# Residue replacements in a minibinder against a DUF3168 domain-containing protein

The target is a DUF3168 domain-containing protein from Kordiimonas sp.

Target sequence: MTALVCHKVQEALYAHLTNDSTLMALLAGIYDEVPTGSALPYLTFGETRADGMALKDRDCSQISFDIMLWSEDHGQMEVKELMAEVERVMKSFTPDVLDISFGTLTFVGANIVRQITPERMLYRGRLSYRIKAYEDAVAL

Starting binder sequence: GPEALPRIILALLKHDPERARRIAAEYGVSDDVERLRARVEALGEEREQFQAILEFFAEMREKFRDNRRGLIEFARDMVDAAEEVVRRLNQ

Here is the predicted structure of the unmutated complex.
């Protein structure tokens, strides 16, 4: 159950992000595993975690996931603008999964880190979210 | 899906090229949009047309590398125009 819900949430997330054409015009790609030589900027998925919660009358899981943005620029402007665009898109994110009800999406936090290699200066933005998932009861 | 963007831009270029031209002029990219439109018209297969449109946006991301807000505004204006065209076609 929990692993299936995480997978379905990530599928819904991918579909939701790729359906926003303004965001897609700003990205060179969206990847789970980044191909060698991929052009920047791009978006990747971080870990997706599910934590079980027991409620009085039904099962609940909290799904936590990260969205990563990668930029090669002389400053943080590109990654900050991309994070703002992802936040706009995420305001309407509502997964639709058979027999699962979802609560309100919660924004947890954001940060930017700089990574320096001999060849390049890279910025990684991270947006963290949580959403509760409830199993629907079957009357029969 | 990843084809959503090129599909709506193709619709804009085919069904409201004057709107695309006006937007391009506002952002100083008239030659780039005309070159895209000509390339799309010359290509026979949808897959090739979509790729040309994706390459166009890669070129715009580079051209606007020092003006990220301008890029975002250009992209939004083009997408808004394209979505309006698609809505009209679906009536």
């Amino acid at each position: 159950m929990t692993a299936l819900v995480c997978h379905k949430v990530q599928e819904a997330l991918y579909a939701h992000l790729t359906n926003d054409s303004t965001l897609m015009a700003l990205l060179a790609g969206i990847y789970d595993e980044v191909p060698t030589g991929s052009a920047l900027p791009y978006l990747t998925f971080g870990e997706t975690r599910a934590d079980g919660m027991a409620l009085k009358d039904r099962d609940c899981s909290q799904i936590s996931f990260d969205i990563m943005l990668w930029s090669e620029d002389h400053g943080q402007m590109e990654v900050k603008e991309l994070m703002a665009e992802v936040e706009r898109v995420m305001k309407s994110f509502t997964p639709d999964v058979l027999d699962i009800s979802f609560g309100t999406l919660t924004f947890v936090g954001a940060n930017i880190v700089r990574q320096i290699t001999p060849e390049r200066m890279l910025y990684r933005g991270r947006l963290s979210y949580r959403i509760k998932a409830y199993e629907d009861a079957v009357a029969l | 899906g990843p084809e959503a963007l090129p599909r709506i831009i193709l619709a804009l270029l085919k069904h409201d090229p004057e709107r695309a031209r006006r937007i391009a002029a506002e952002y100083g990219v008239s030659d780039d949009v005309e070159r895209l439109r000509a390339r799309v018209e010359a290509l026979g297969e949808e897959r090739e047309q979509f790729q040309a449109i994706l390459e166009f946006f890669a070129e715009m991301r580079e051209k606007f590398r020092d003006n990220r807000r301008g890029l975002i505004e250009f992209a939004r204006d083009m997408v808004d125009a394209a979505e309006e065209v698609v809505r009209r076609l679906n009536q």

All structures and binding outcomes described here are computed predictions, not measurements.

(1) The binder replacements R61E and A75S give a large predicted loss against the starting design, which remains the running best. R61, on helix 4, hydrogen-bonds to the backbone of target A25 and L27 and rests against L26 and A28, while binder A75 makes only marginal contact. The mutant cannot be placed reliably. Glutamate cannot donate arginine's hydrogen bonds, a plausible cause, although A75S may contribute.

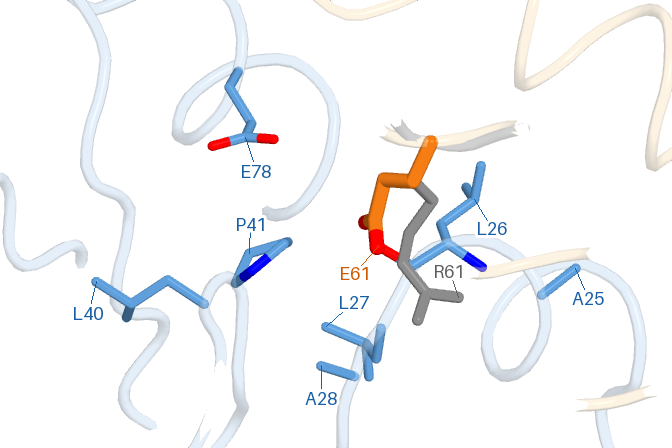
R61E overlaid on the earlier pose near target A25 to A28, with the old side chain gray, the new one orange and target residues blue. Each close-up shows one of several predicted models, with close polar atoms joined by dashes; a bond that most other predictions lack is treated as absent in the text.

(2) With R37L and R68I, predicted binding is essentially unchanged, and neither is kept. Binder position 37, on helix 3, has no stable target contact in either form. On helix 5, R68 lies against target M77 and E78 and forms a salt bridge with E78. Isoleucine gives up the bridge but also touches target E81, so added packing may offset the lost charge pair.

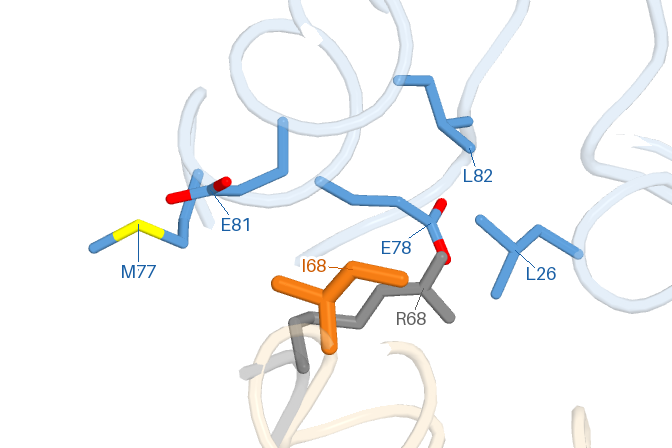
R68I beside target M77, E78 and E81.

(3) Predicted binding is much weaker with R61L and R76S, and both are discarded. Leucine cannot reproduce the hydrogen bonds from R61 to the target backbone, and serine cannot form the salt bridge from R76, on helix 5, to target E85. Either loss could matter, but the mutant has no dependable pose to inspect.

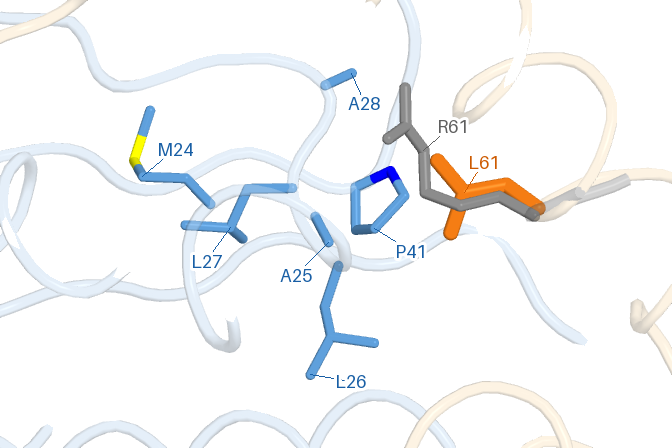
R61L overlaid on the earlier pose near target M24 to A28.

(4) P2Q with V79I produces a large predicted loss. Binder P2, in the N-terminal loop, grazes target Y14 and T18, and V79, on helix 5, sits against target S21. The mutant's placement is uncertain, and these modest contacts do not explain so large an effect.

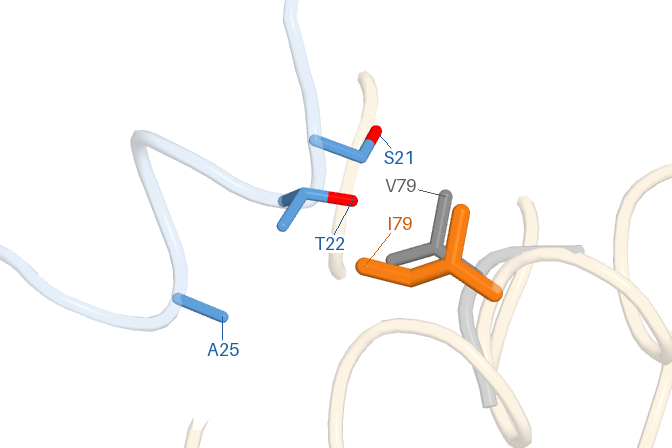
V79I beside target S21, T22 and A25.

(5) When P2Q is paired with R68I, the modelled interface deteriorates sharply. The binder shifts, neither new residue holds a target contact, and binder I72 leaves target E81. Since R68I is tolerated in mutant 2, suspicion falls on P2Q, perhaps because proline's rigid ring helps shape the N-terminus.

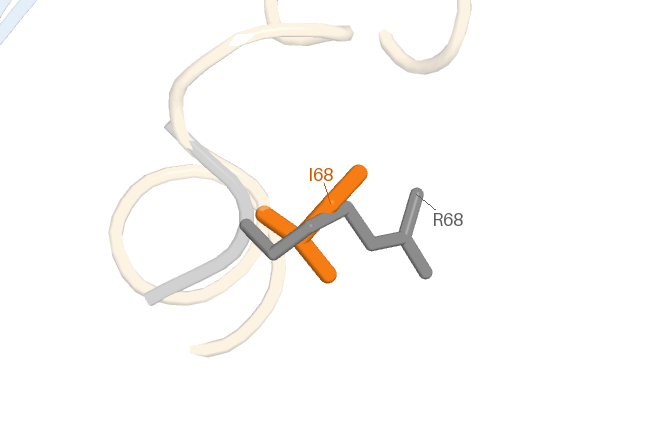
R68I with the old binder overlaid on the new pose, and no target residue near enough to draw.

(6) G1N and L5Y make predicted binding much weaker. Binder N1 retains glycine's backbone hydrogen bond to target N19 and adds one to T18, against which binder P2 now settles. On helix 1, Y5 covers target S21, M24 and A25, just as leucine does. The extra contacts leave the loss unexplained, and the starting design stays.

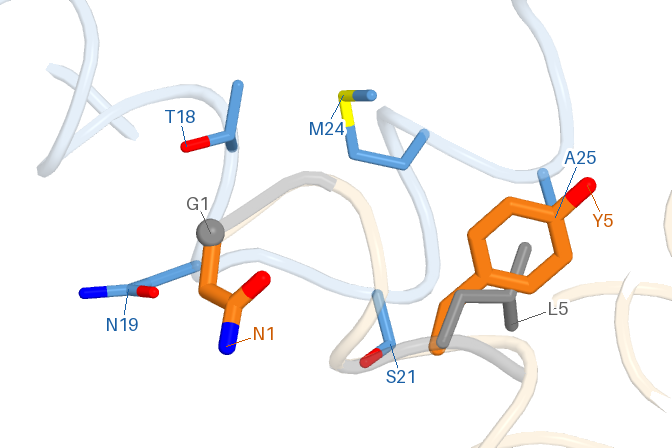
L5Y and G1N beside target T18, N19, S21, M24 and A25.

(7) A large predicted loss follows P2T and A75E, and no reliable pose emerges. Binder A75, on helix 5, lies just within reach of target T22, A25 and L26, where a longer, charged side chain may fit poorly. Removal of the proline is an equally possible cause.

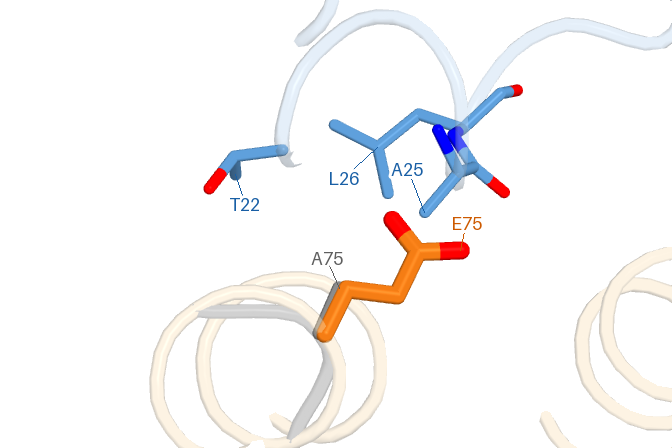
A75E overlaid on the earlier pose near target T22, A25 and L26.

(8) The mutant carrying G1Q and R61L has far weaker predicted binding and cannot be docked with confidence. Glutamine could in principle preserve the backbone hydrogen bond from binder G1 to target N19. The leucine side chain, however, has no donor for target A25 and L27, which again casts suspicion on position 61 without isolating it.

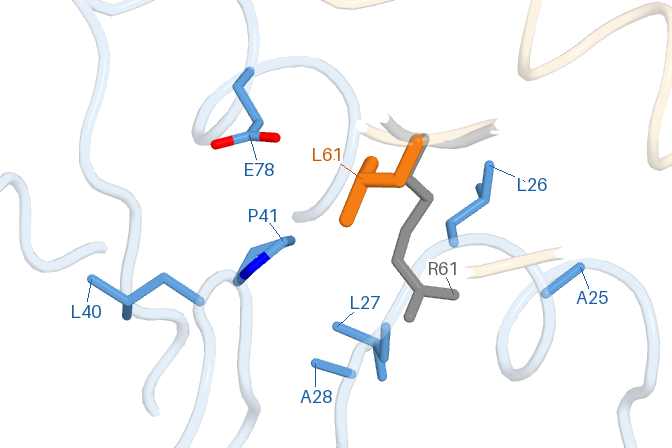
R61L overlaid on the earlier pose near target A25 to A28 and P41.

(9) F57A and I72H bring a large predicted loss. Binder F57, on helix 4, covers target A25, and I72, on helix 5, meets target L26 and E81. Shrinking one and making the other more polar probably erodes the hydrophobic contact, though the mutant's pose is too uncertain to confirm this.

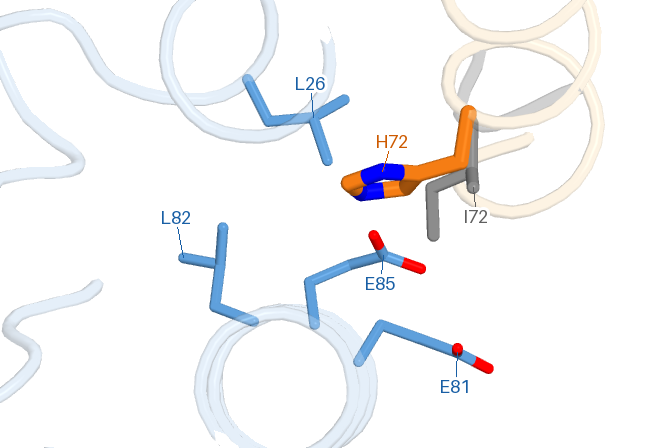
I72H overlaid on the earlier pose near target L26, E81, L82 and E85.

(10) With L5Y and R69N, predicted binding is much weaker, and no trustworthy pose is found. Asparagine removes the charge that pairs R69, on helix 5, with target E81. Tyrosine at binder position 5 also accompanies the loss in mutant 6 and may be too bulky beside target S21, M24 and A25.

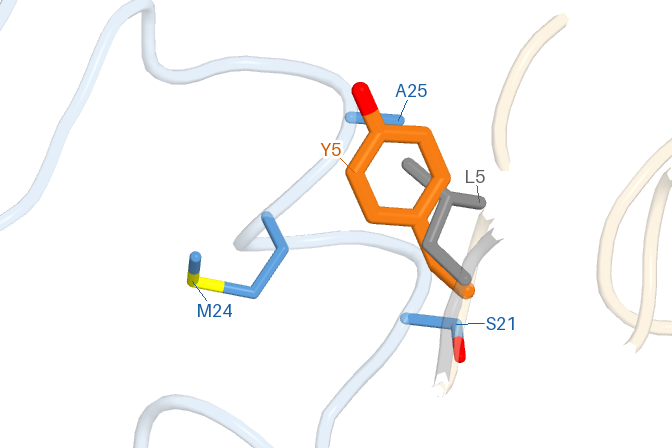
L5Y beside target S21, M24 and A25.

(11) A4K and R37F yield a predicted gain, and this mutant becomes the running best. On helix 1, A4 only brushes target T18 and S21. The longer lysine lies along target N19 and hydrogen-bonds to its backbone and side chain, while binder G1 loses its own bond to that residue. Binder F37 makes no lasting target contact, so A4K is the likelier contributor, although the two are not tested separately.

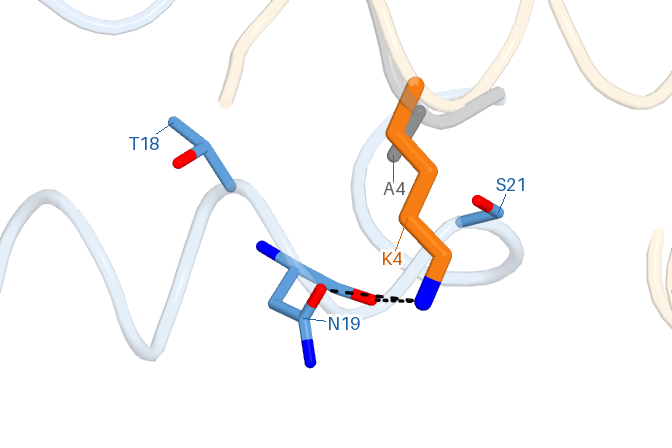
A4K beside target T18, N19 and S21.

(12) On adding D66G and R68I, the modelled interface improves, and both join the running best. In the preceding best design, binder R68 pairs with target D73 and touches M77 and E78. Isoleucine lies against target M77, E78 and E81. Binder R69 now packs against that same E81 and regains its salt bridge to it, while binder I72 loses contact with it. Loop position 66 has no steady target contact before or after, yet the neutral result of mutant 2 suggests that D66G matters, alone or together with R68I.

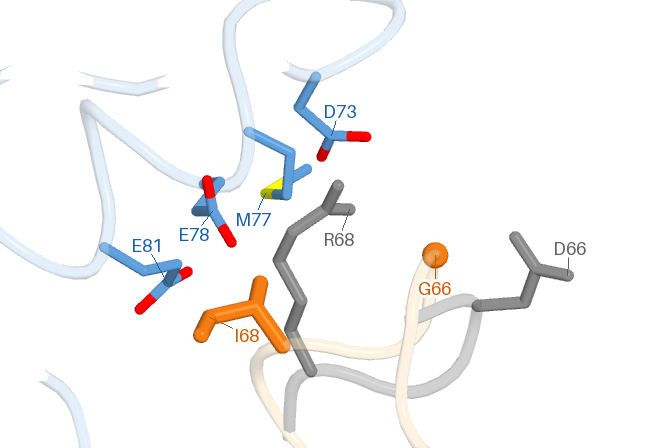
R68I and D66G near target D73, M77, E78 and E81.

(13) P2H and R61Q weaken predicted binding and are not kept. Binder P2 rests on target T18 in the running best, whereas histidine scarcely reaches it. Q61 hydrogen-bonds to the backbone of target A25, L27 and A28 but no longer packs against A28. Binder R65 gains a bond to the target L40 backbone and a salt bridge with E78. Glutamine's ability to donate hydrogen bonds may explain why this loss is smaller than those involving glutamate or leucine, though the rest of the binder also differs.

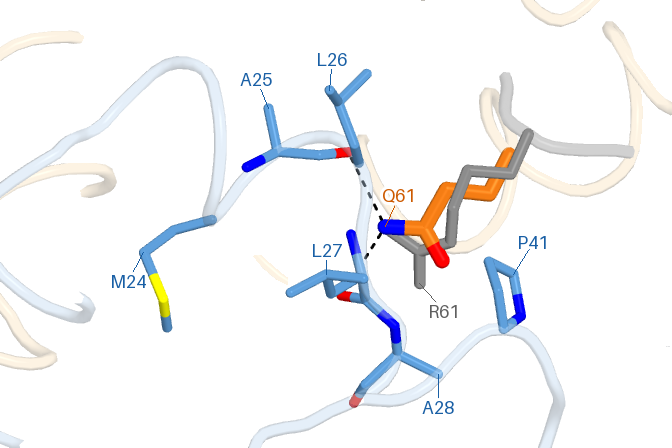
R61Q beside target M24 to A28 and P41.

(14) K4G and G66D cause a large predicted loss. Glycine at binder position 4 gives up the hydrogen bond and packing with target N19, leaving only a faint contact with S21. The restored binder D66 sits near target D73, where like charges probably repel. Both observations fit the gains in mutants 11 and 12, but their shares cannot be separated.

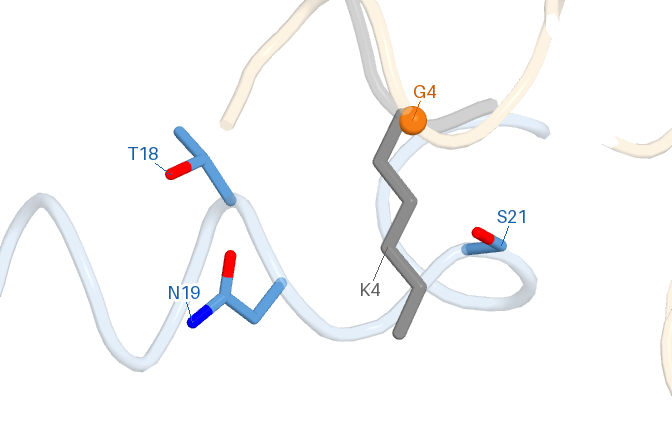
K4G beside target T18, N19 and S21.

(15) L5M and I8T leave predicted binding about level, so the running best stands. On helix 1, methionine preserves leucine's contacts with target S21, M24 and A25, and position 8 only skims S21 either way. Binder P2 picks up target Y14, while binder R61 stops packing against target L27. A flexible hydrophobic side chain of similar size thus appears acceptable at position 5.

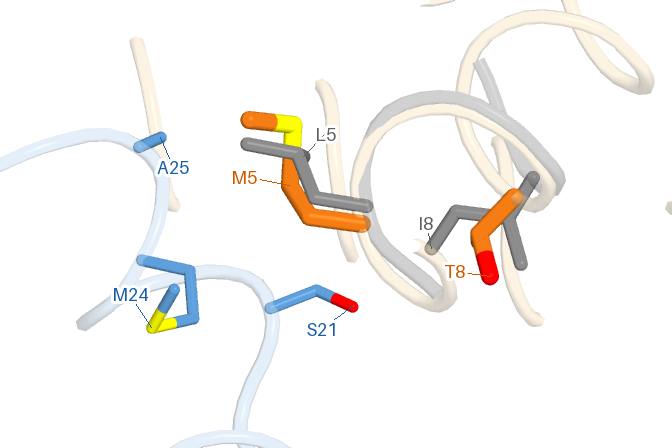
L5M and I8T beside target S21, M24 and A25.

(16) The modelled interface deteriorates markedly with I72F and V79F. Both rings on helix 5 touch more of the target: F72 adds T22 to L26 and E85, and F79 adds T22 and A25 to S21. However, binder R76 loses its salt bridge with target E85, along with its proximity to the like-charged R88. The added bulk may keep the helix from seating properly.

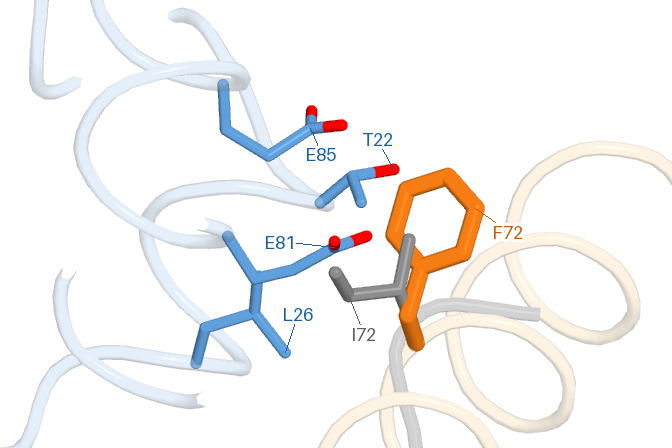
I72F beside target T22, L26, E81 and E85.

(17) L5V and I68L make predicted binding much weaker and are dropped. The shorter valine no longer reaches target A25, leucine at position 68 misses target M77, and binder K4 stops packing against target N19. Both replacements are hydrophobic, so side-chain length or branching seems to matter at one or both sites.

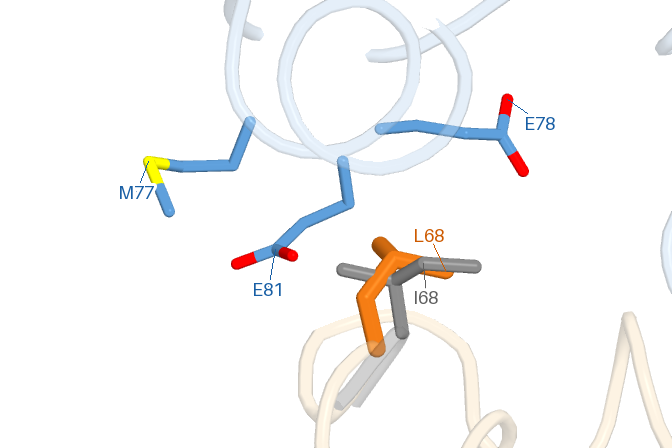
I68L beside target M77, E78 and E81.

The best design overall is mutant 12, which carries A4K, R37F, D66G and R68I. Its predicted binding is far stronger than that of the starting design, and its interface is modelled with confidence.

Final binder sequence: GPEKLPRIILALLKHDPERARRIAAEYGVSDDVERLFARVEALGEEREQFQAILEFFAEMREKFRGNIRGLIEFARDMVDAAEEVVRRLNQ

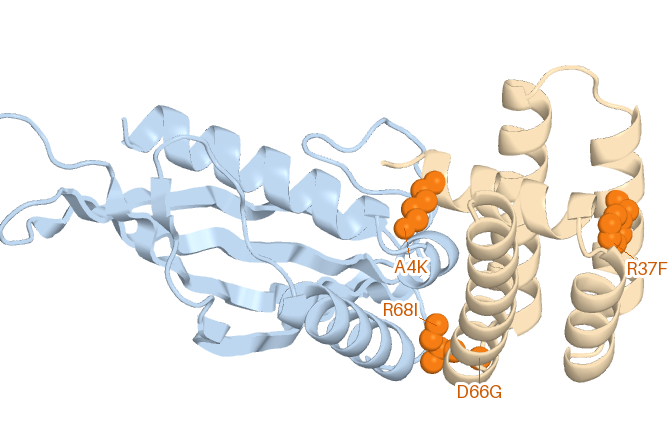
The final complex, with the target pale blue, the binder pale orange and side chains that differ from the start as orange spheres.

The predictions favor a binder that covers target S21 to L26 with closely fitted hydrophobic side chains: leucine or methionine at binder position 5, together with F57, L71, I72 and V79. Hydrogen-bond donors flank this patch, with binder K4 reaching target N19 and binder R61 engaging the backbone of target A25 and L27. Along the target's acidic helix, the favored arrangement has binder I68 against M77, E78 and E81, and binder R69 and R76 paired with E81 and E85. Proline is preferred at binder position 2, and glycine over aspartate at 66.

The predictions disfavor negative charge near target D73, side chains that cannot donate hydrogen bonds at binder position 61, tyrosine or valine at 5, and aromatic rings at 72 and 79. Because every mutant carries two replacements, these preferences for individual positions remain inferences.